# Tuning a minibinder against flagellar FliJ

The target is FliJ from Sphaerotilaceae, a protein of the bacterial flagellar export machinery.

Target sequence: MPKALVTLLEHAERQRDQALALQRRADEALSTAVQQQTQLTAYRQDHQNRWSAAFSQSVAVPLLHCHHAFSGRLHDAVDLQAGQVDRARQTLVKRQTDTLEAERRVAAISKLMKRRSDAISLHQDRQEQRQSDERSARAAWARNNEPGRQGW

Starting binder, 71 residues: MTEIEQAVELVKELFDAAGAGDEKKSRRLMKKAVRMLERLGKKLETFSPEEQHIWRIMKGHLKQEAIIRSM

Modelled complex:
């Protein structure tokens, strides 16, 4: 087996392993981003629920203004987090594509090595058959040409 | 202005600064607000029930803000 093919396979396998590691990191990043989105959405809902209950009655104006300012803060955070989820999802799709391509390269090189190994075996089988045929021909010649085989 | 009213105003200023994108001011105000609410919390029982409730609302706002900043 050529040293170049073995080296190529080892390189392709390292690339596959690296792609799998990057995909795992991207999957974890997406999971984290989604968990943060869920938490922020829950905070916004909880804040809105408490606001409705608290402000069905008369309240101090500074507290009302503080509540409105924080509502704006939550809205902005939810929007930013939605963008982060979208970007994490796009990265995961790219890493998944990279992994598939890396796996295909390993499979292609492995298939080439298998075909080359099979061709070598077939050549050896044919050479062994020729050598066996030559031995049989020599034995037949030797039997027909033995000195003193007359008597009978 | 009462100490509780001062805390509410400080927290409002924090959120206004954060909304305006003034990171230096909002970081400074966040530290001030946390320290003020901690100080008031140590003597929380000296305030009226209404004031105690307001303190808990402000504390909740700062807790959620800290989580947002950690994201």
């Amino acid at each position: 087996m050529p040293k170049a093919l073995v080296t190529l396979l080892e390189h392709a396998e390292r690339q596959r392993d690296q792609a799998l590691a990057l995909q795992r990191r991207a999957d974890e990043a997406l999971s984290t981003a989604v968990q943060q989105q869920t938490q922020l959405t829950a905070y916004r809902q909880d804040h809105q629920n408490r606001w409705s209950a608290a402000f069905s009655q008369s309240v101090a104006v500074p507290l009302l203004h503080c509540h409105h300012a924080f509502s704006g803060r939550l809205h902005d955070a939810v929007d930013l987090q939605a963008g982060q989820v979208d970007r994490a999802r796009q990265t995961l799709v790219k890493r998944q594509t990279d992994t598939l391509e890396a796996e295909r390269r390993v499979a292609a090189i492995s298939k080439l090595m298998k075909r080359r190994s099979d061709a070598i075996s077939l050549h050896q089988d044919r050479q062994e058959q020729r050598q066996s045929d030559e031995r049989s021909a020599r034995a037949a010649w030797a039997r027909n040409n033995e000195p003193g085989r007359q008597g009978w | 202005m009462t100490e509780i009213e001062q805390a509410v105003e400080l927290v409002k200023e924090l959120f206004d600064a954060a909304g305006a994108g003034d990171e230096k001011k909002s970081r400074r105000l966040m530290k001030k607000a946390v320290r003020m609410l901690e100080r008031l919390g140590k003597k929380l029982e000296t305030f009226s029930p209404e004031e105690q409730h307001i303190w808990r609302i402000m504390k909740g706002h700062l807790k959620q803000e800290a989580i947002i900043r950690s994201m």

The site on FliJ spans two helical stretches, Q36 to W51 and P62 to A77, and the loop between them. It offers aromatic rings (Y43, W51, F70), aliphatic surface (L40, L63, L74) and positive charge (R50, R73). The binder meets it mainly with helices 1 and 3.

All structures and outcomes here are a model's predictions and have not been verified by experiment. Each design makes one mutation in the parent, the best design so far. FliJ residues are marked "target" below, and the rest belong to the binder.

## 1. V8F

V8, in helix 1, rests against target P62. With phenylalanine here, the design ranks worse. The model cannot place it reliably, perhaps because the ring is too bulky for a space that suits valine.

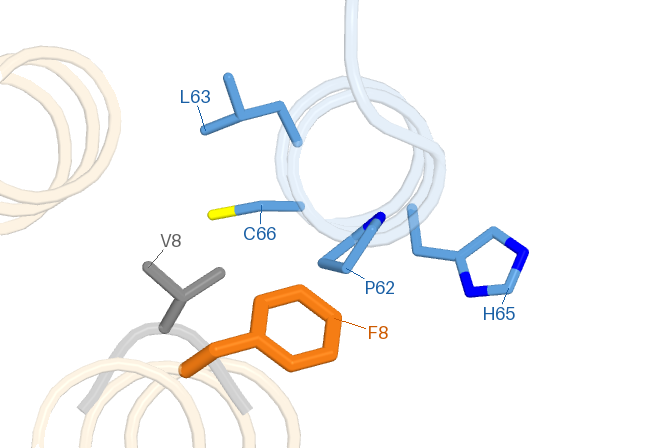
V8F near target P62, L63, H65 and C66, with the old side chain gray, the new one orange and target residues blue. Dashes in these pictures mark polar contacts in a single prediction; the description keeps to bonds found in a majority of the models.

## 2. E65A

E65, in helix 3, lies against target R73 and forms a salt bridge with it. Trimming it to alanine is predicted to be harmful. No dependable binding mode emerges, plausibly because a methyl group cannot replace the charge pair.

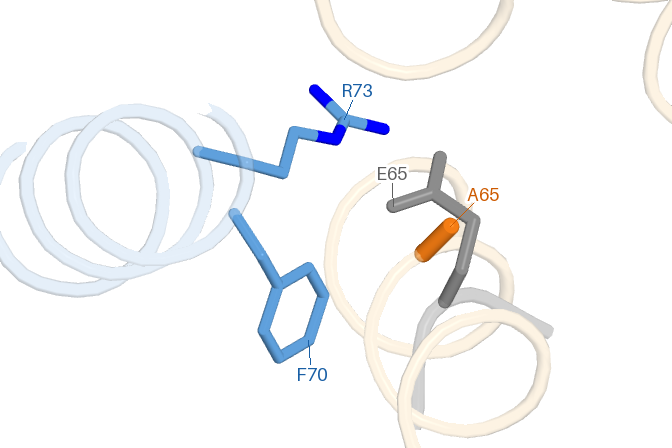
E65A overlaid on the parent's pose, beside target F70 and R73.

## 3. E65R

Arginine now replaces the same glutamate, reversing the charge opposite target R73. The design is inferior by the score, and its placement is uncertain. Repulsion may contribute, but the loss shared with alanine is the salt bridge. E65 stays.

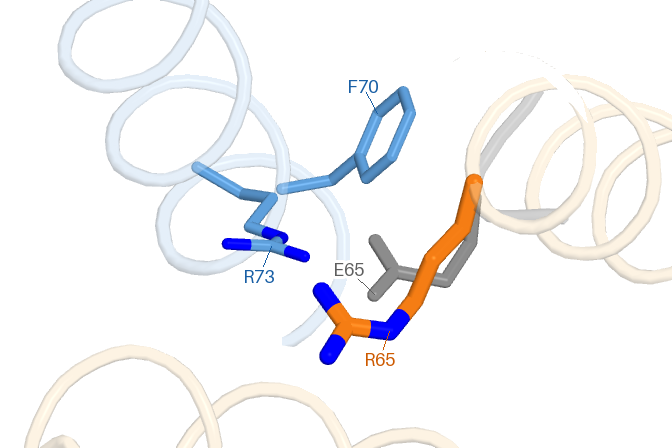
E65R overlaid on the parent's pose, beside target F70 and R73.

## 4. I68F

I68, late in helix 3, touches target F70, R73 and A77. With phenylalanine the modelled interface improves, and this design becomes the parent.

The ring keeps those neighbors and adds target L74, suggesting that it fills the hydrophobic patch more completely. Elsewhere, K12 reaches target P62, H61 meets target H67, and Q64 gains a backbone hydrogen bond to target Y43, while helix 1 gives up some contact with target C66 and A69. One mutation can thus adjust the whole interface.

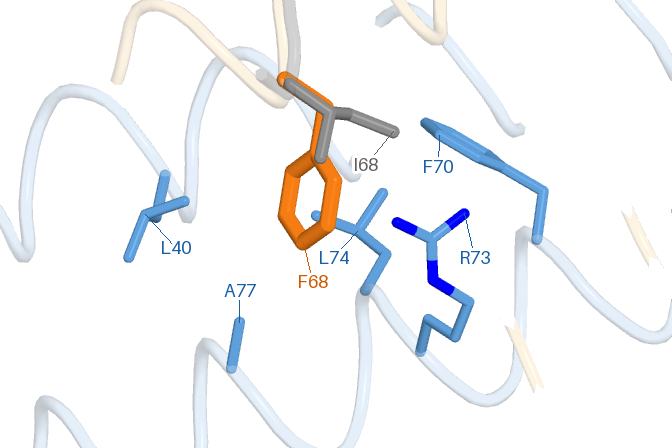
I68F among target L40, F70, R73, L74 and A77, with the old binder laid onto the new pose.

## 5. H53R

H53, in helix 3, touches and hydrogen-bonds to Q57 in the target's loop. Arginine leaves predicted affinity about the same, so H53 is retained. The new side chain bonds to the backbone of target S58 instead, apparently an even trade.

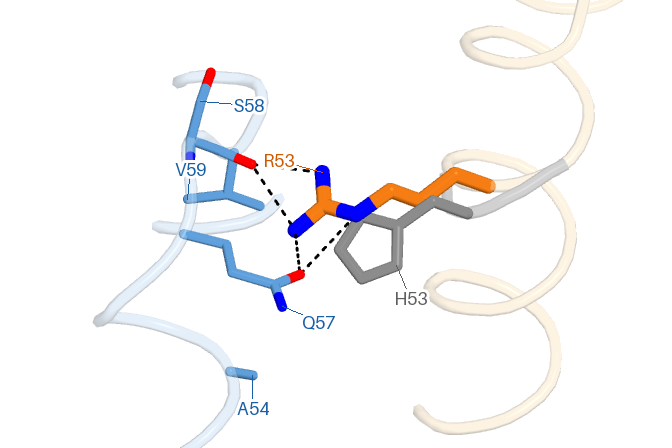
H53R beside target A54, Q57, S58 and V59.

## 6. H61Q

H61, in helix 3, hydrogen-bonds to the backbone of target L63 and sits against target C66 and H67. The glutamine design ranks far worse and has no convincing docked arrangement. Glutamine can also form hydrogen bonds, so what it lacks may be the ring's packing surface.

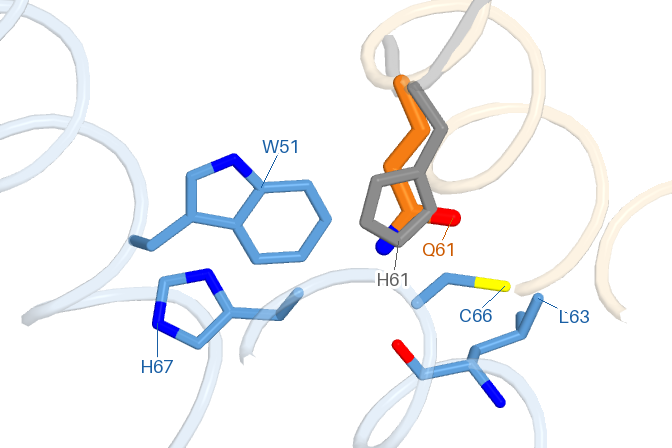
H61Q overlaid on the parent's pose, among target W51, L63, C66 and H67.

## 7. F15W

F15, in helix 1, contacts target C66 and F70. Predicted affinity is much lower with tryptophan, and the model does not settle on a complex. The larger double ring probably fits poorly here, even though it remains aromatic.

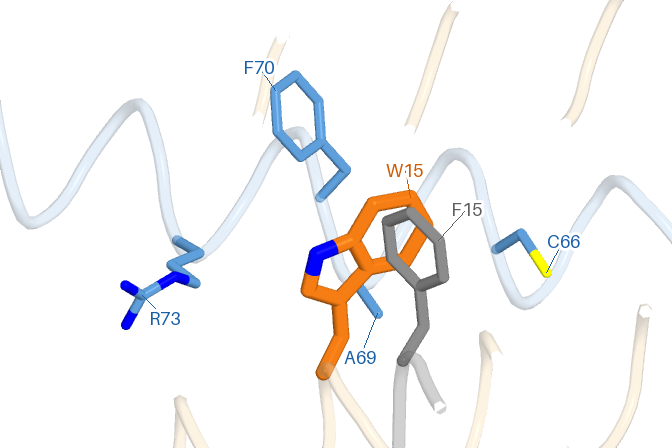
F15W near target C66, A69, F70 and R73.

## 8. V8Q

In the current parent, V8 touches target P62 and L63. Glutamine is predicted to be harmless but is not carried forward. It only grazes these residues. Taken with V8F, this suggests that position 8 tolerates looser contact more easily than a bulky ring.

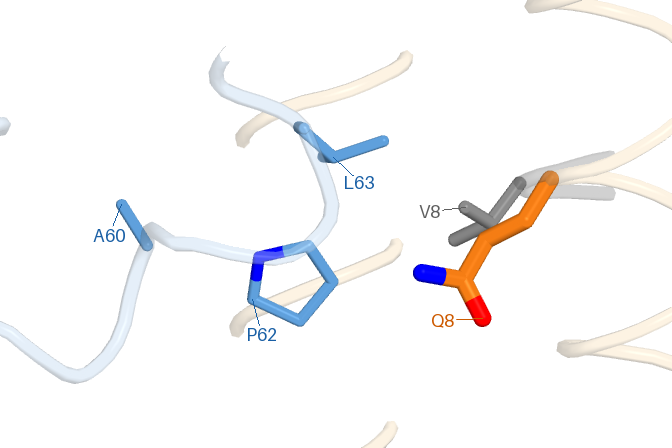
V8Q beside target A60, P62 and L63.

## 9. K12M

K12, in helix 1, leans on target P62. With methionine the modelled interface deteriorates sharply, leaving no trustworthy pose. The mutation removes a positive charge, but the parent's contacts do not explain so large an effect.

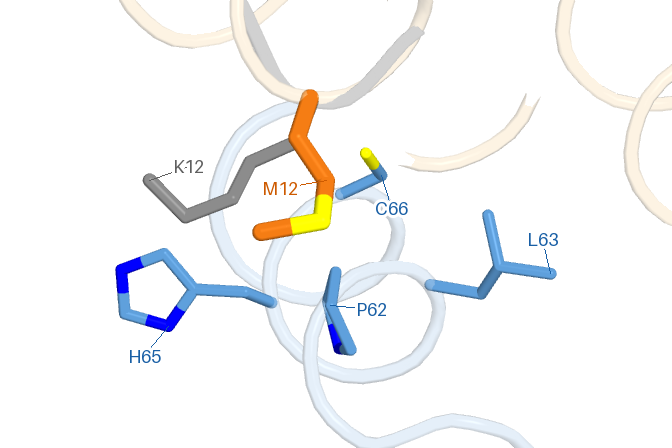
K12M overlaid on the parent's pose, near target P62, L63, H65 and C66.

## 10. Q64L

Q64, in helix 3, nestles among target Y43, H47, W51 and F70. It hydrogen-bonds to target H47 and W51 and makes a backbone hydrogen bond to target Y43. Leucine ranks worse. Its contacts cannot be assigned with confidence, but a hydrocarbon side chain would likely leave the target's polar groups without a partner.

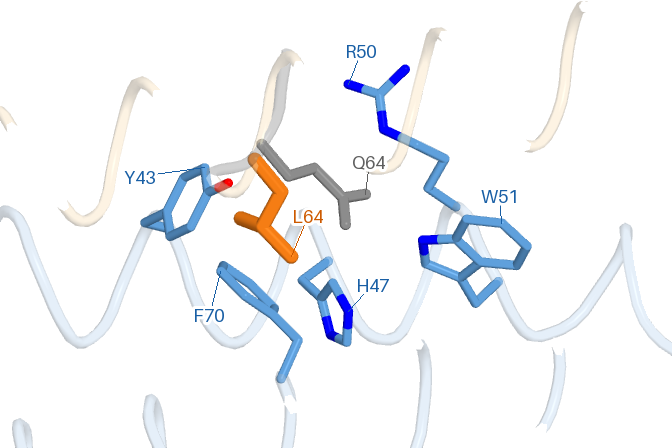
Q64L overlaid on the parent's pose, among target Y43, H47, R50, W51 and F70.

## 11. Q64I

Isoleucine takes the place of the same glutamine, the partner of target H47 and W51. This design is far inferior by the score and also lacks a reliable pose. Lost hydrogen bonds are again the likely cause, and branching near the backbone may add strain.

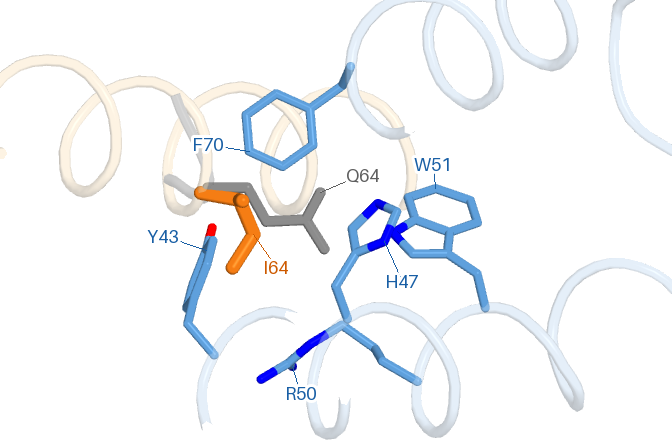
Q64I overlaid on the parent's pose, among target Y43, H47, R50, W51 and F70.

## 12. F68L

F68 covers target F70, R73, L74 and A77. Changing it to leucine is predicted to be very harmful, and the binder's position becomes uncertain. Both isoleucine and leucine trail phenylalanine, so the patch seems to need the ring's size and shape as well as hydrophobicity.

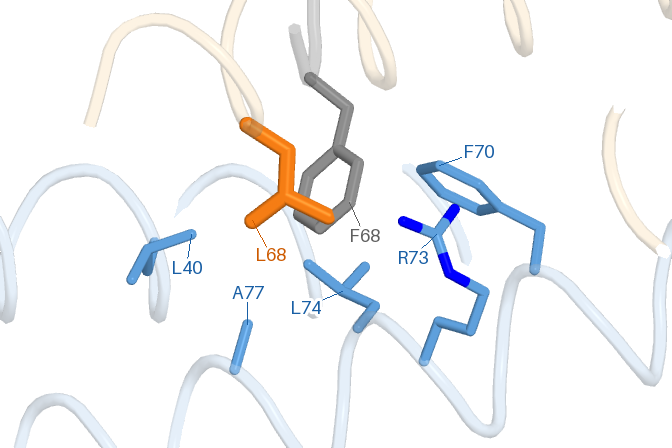
F68L among target L40, F70, R73, L74 and A77.

## 13. I54N

I54, in helix 3, makes only glancing contact with target L63. Predicted affinity is higher with asparagine, and this design becomes the parent.

N54 hydrogen-bonds to the backbone of target A60 and settles against target L63. V8 also gains contact with target A60, and H61 with target L63. A short polar group probably helps by anchoring the loop's backbone, to which isoleucine's side chain cannot bond.

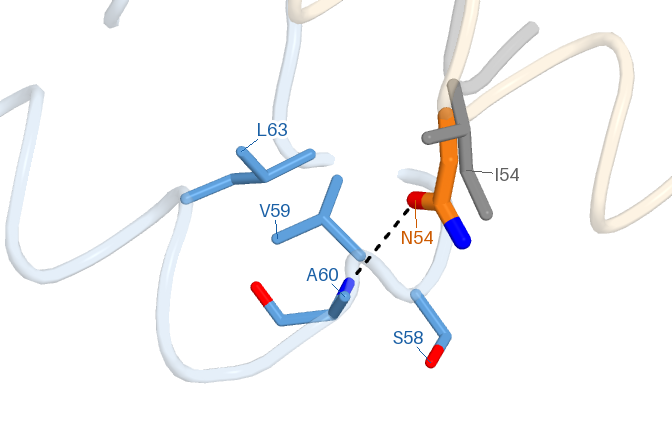
I54N beside target S58, V59, A60 and L63.

## 14. M71W

M71, the binder's last residue, lies against target Q39, L40 and Y43. Tryptophan ranks about the same, and methionine stays. The ring has the same neighbors. New binder contacts with target A54, F55 and S58 may be offset by H61 losing its hold on target L63 and C66.

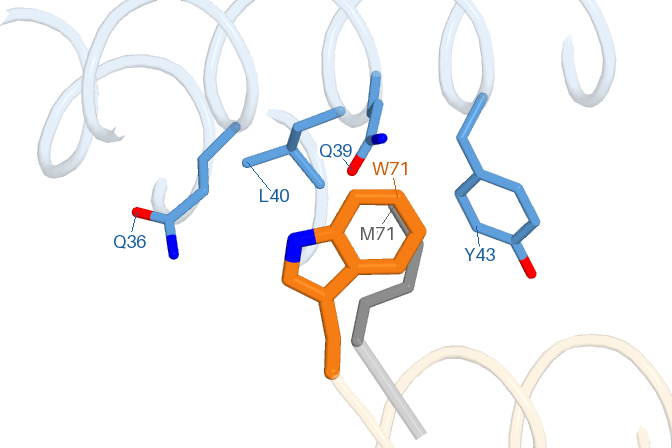
M71W near target Q36, Q39, L40 and Y43.

## 15. Q64D

In this parent, Q64 still bonds to target Y43, H47 and W51 and touches target F70. The aspartate design is superior by the score and becomes the parent.

D64 forms a salt bridge with target R50 and hydrogen bonds with target Y43 and W51. The backbone bond persists, and target H47 remains in contact without its hydrogen bond. Unlike leucine and isoleucine, aspartate offers both polar partners and a complementary charge, which likely explains the gain.

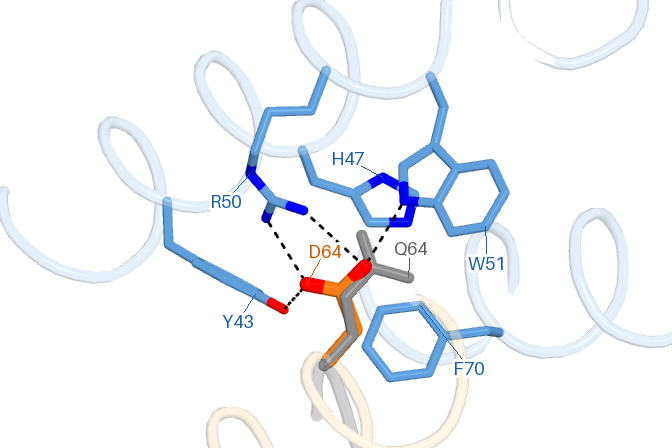
Q64D among target Y43, H47, R50, W51 and F70.

## 16. V11L

V11, in helix 1, just brushes target L63 and C66. Leucine makes no appreciable difference to the ranking and is not kept. Although A18 now reaches target R73, L11 itself remains at the fringe, which may be why its size matters little.

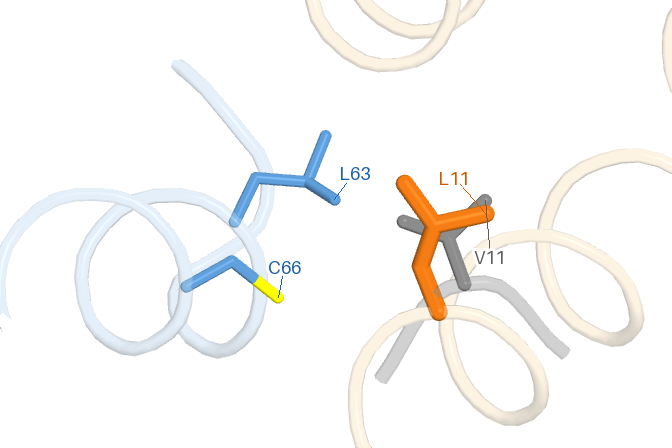
V11L near target L63 and C66.

## 17. N54D

N54 bonds to the backbone of target A60 and contacts target L63. With aspartate, predicted affinity holds steady, and the parent keeps asparagine. Both contacts survive, suggesting that a short hydrogen-bonding side chain matters more here than its charge.

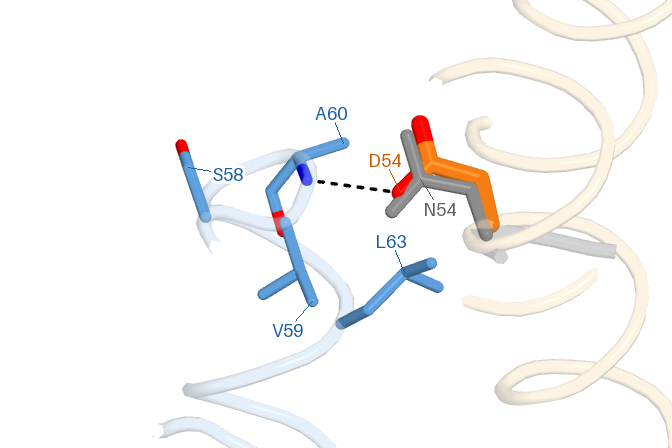
N54D beside target S58, V59, A60 and L63.

## 18. H61M

H61 now touches target W51, L63, C66 and H67, and bonds to the backbone of target L63. Methionine is predicted to be neutral, so histidine stays. M61 loses the hydrogen bond but keeps those neighbors and adds target F55. Nonpolar packing may compensate in a way that glutamine, tried in an earlier parent, cannot.

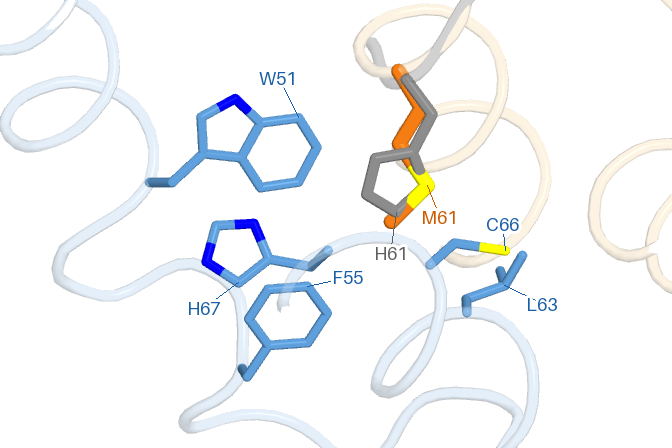
H61M among target W51, F55, L63, C66 and H67.

## What FliJ wants from a binder

The best overall is design 15, carrying I68F, I54N and Q64D. It ranks far better than the start, and its interface is predicted with confidence.

Final sequence: MTEIEQAVELVKELFDAAGAGDEKKSRRLMKKAVRMLERLGKKLETFSPEEQHNWRIMKGHLKDEAIFRSM

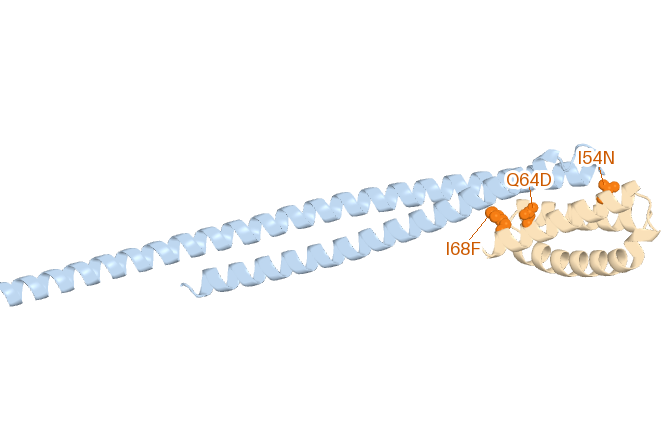
The final complex, with the target pale blue, the binder pale orange and the mutated side chains N54, D64 and F68 as orange spheres.

The predictions favor an interface carried mainly by helix 3. Position 68 prefers phenylalanine against target F70 and L74. Acidic residues at 64 and 65 pair with target R50 and R73, with D64 also bonding to nearby aromatic side chains. Position 54 suits asparagine or aspartate, which reach the backbone of the target's loop, and position 61 suits histidine or methionine. On helix 1, the model favors keeping K12 and F15.

The changes to avoid, by these predictions, are larger rings at 8 and 15, methionine at 12, glutamine at 61, aliphatic residues at 64 or 68, and loss of the acid at 65. Positions 11, 53 and 71 each tolerate the one alternative tried, without a predicted gain.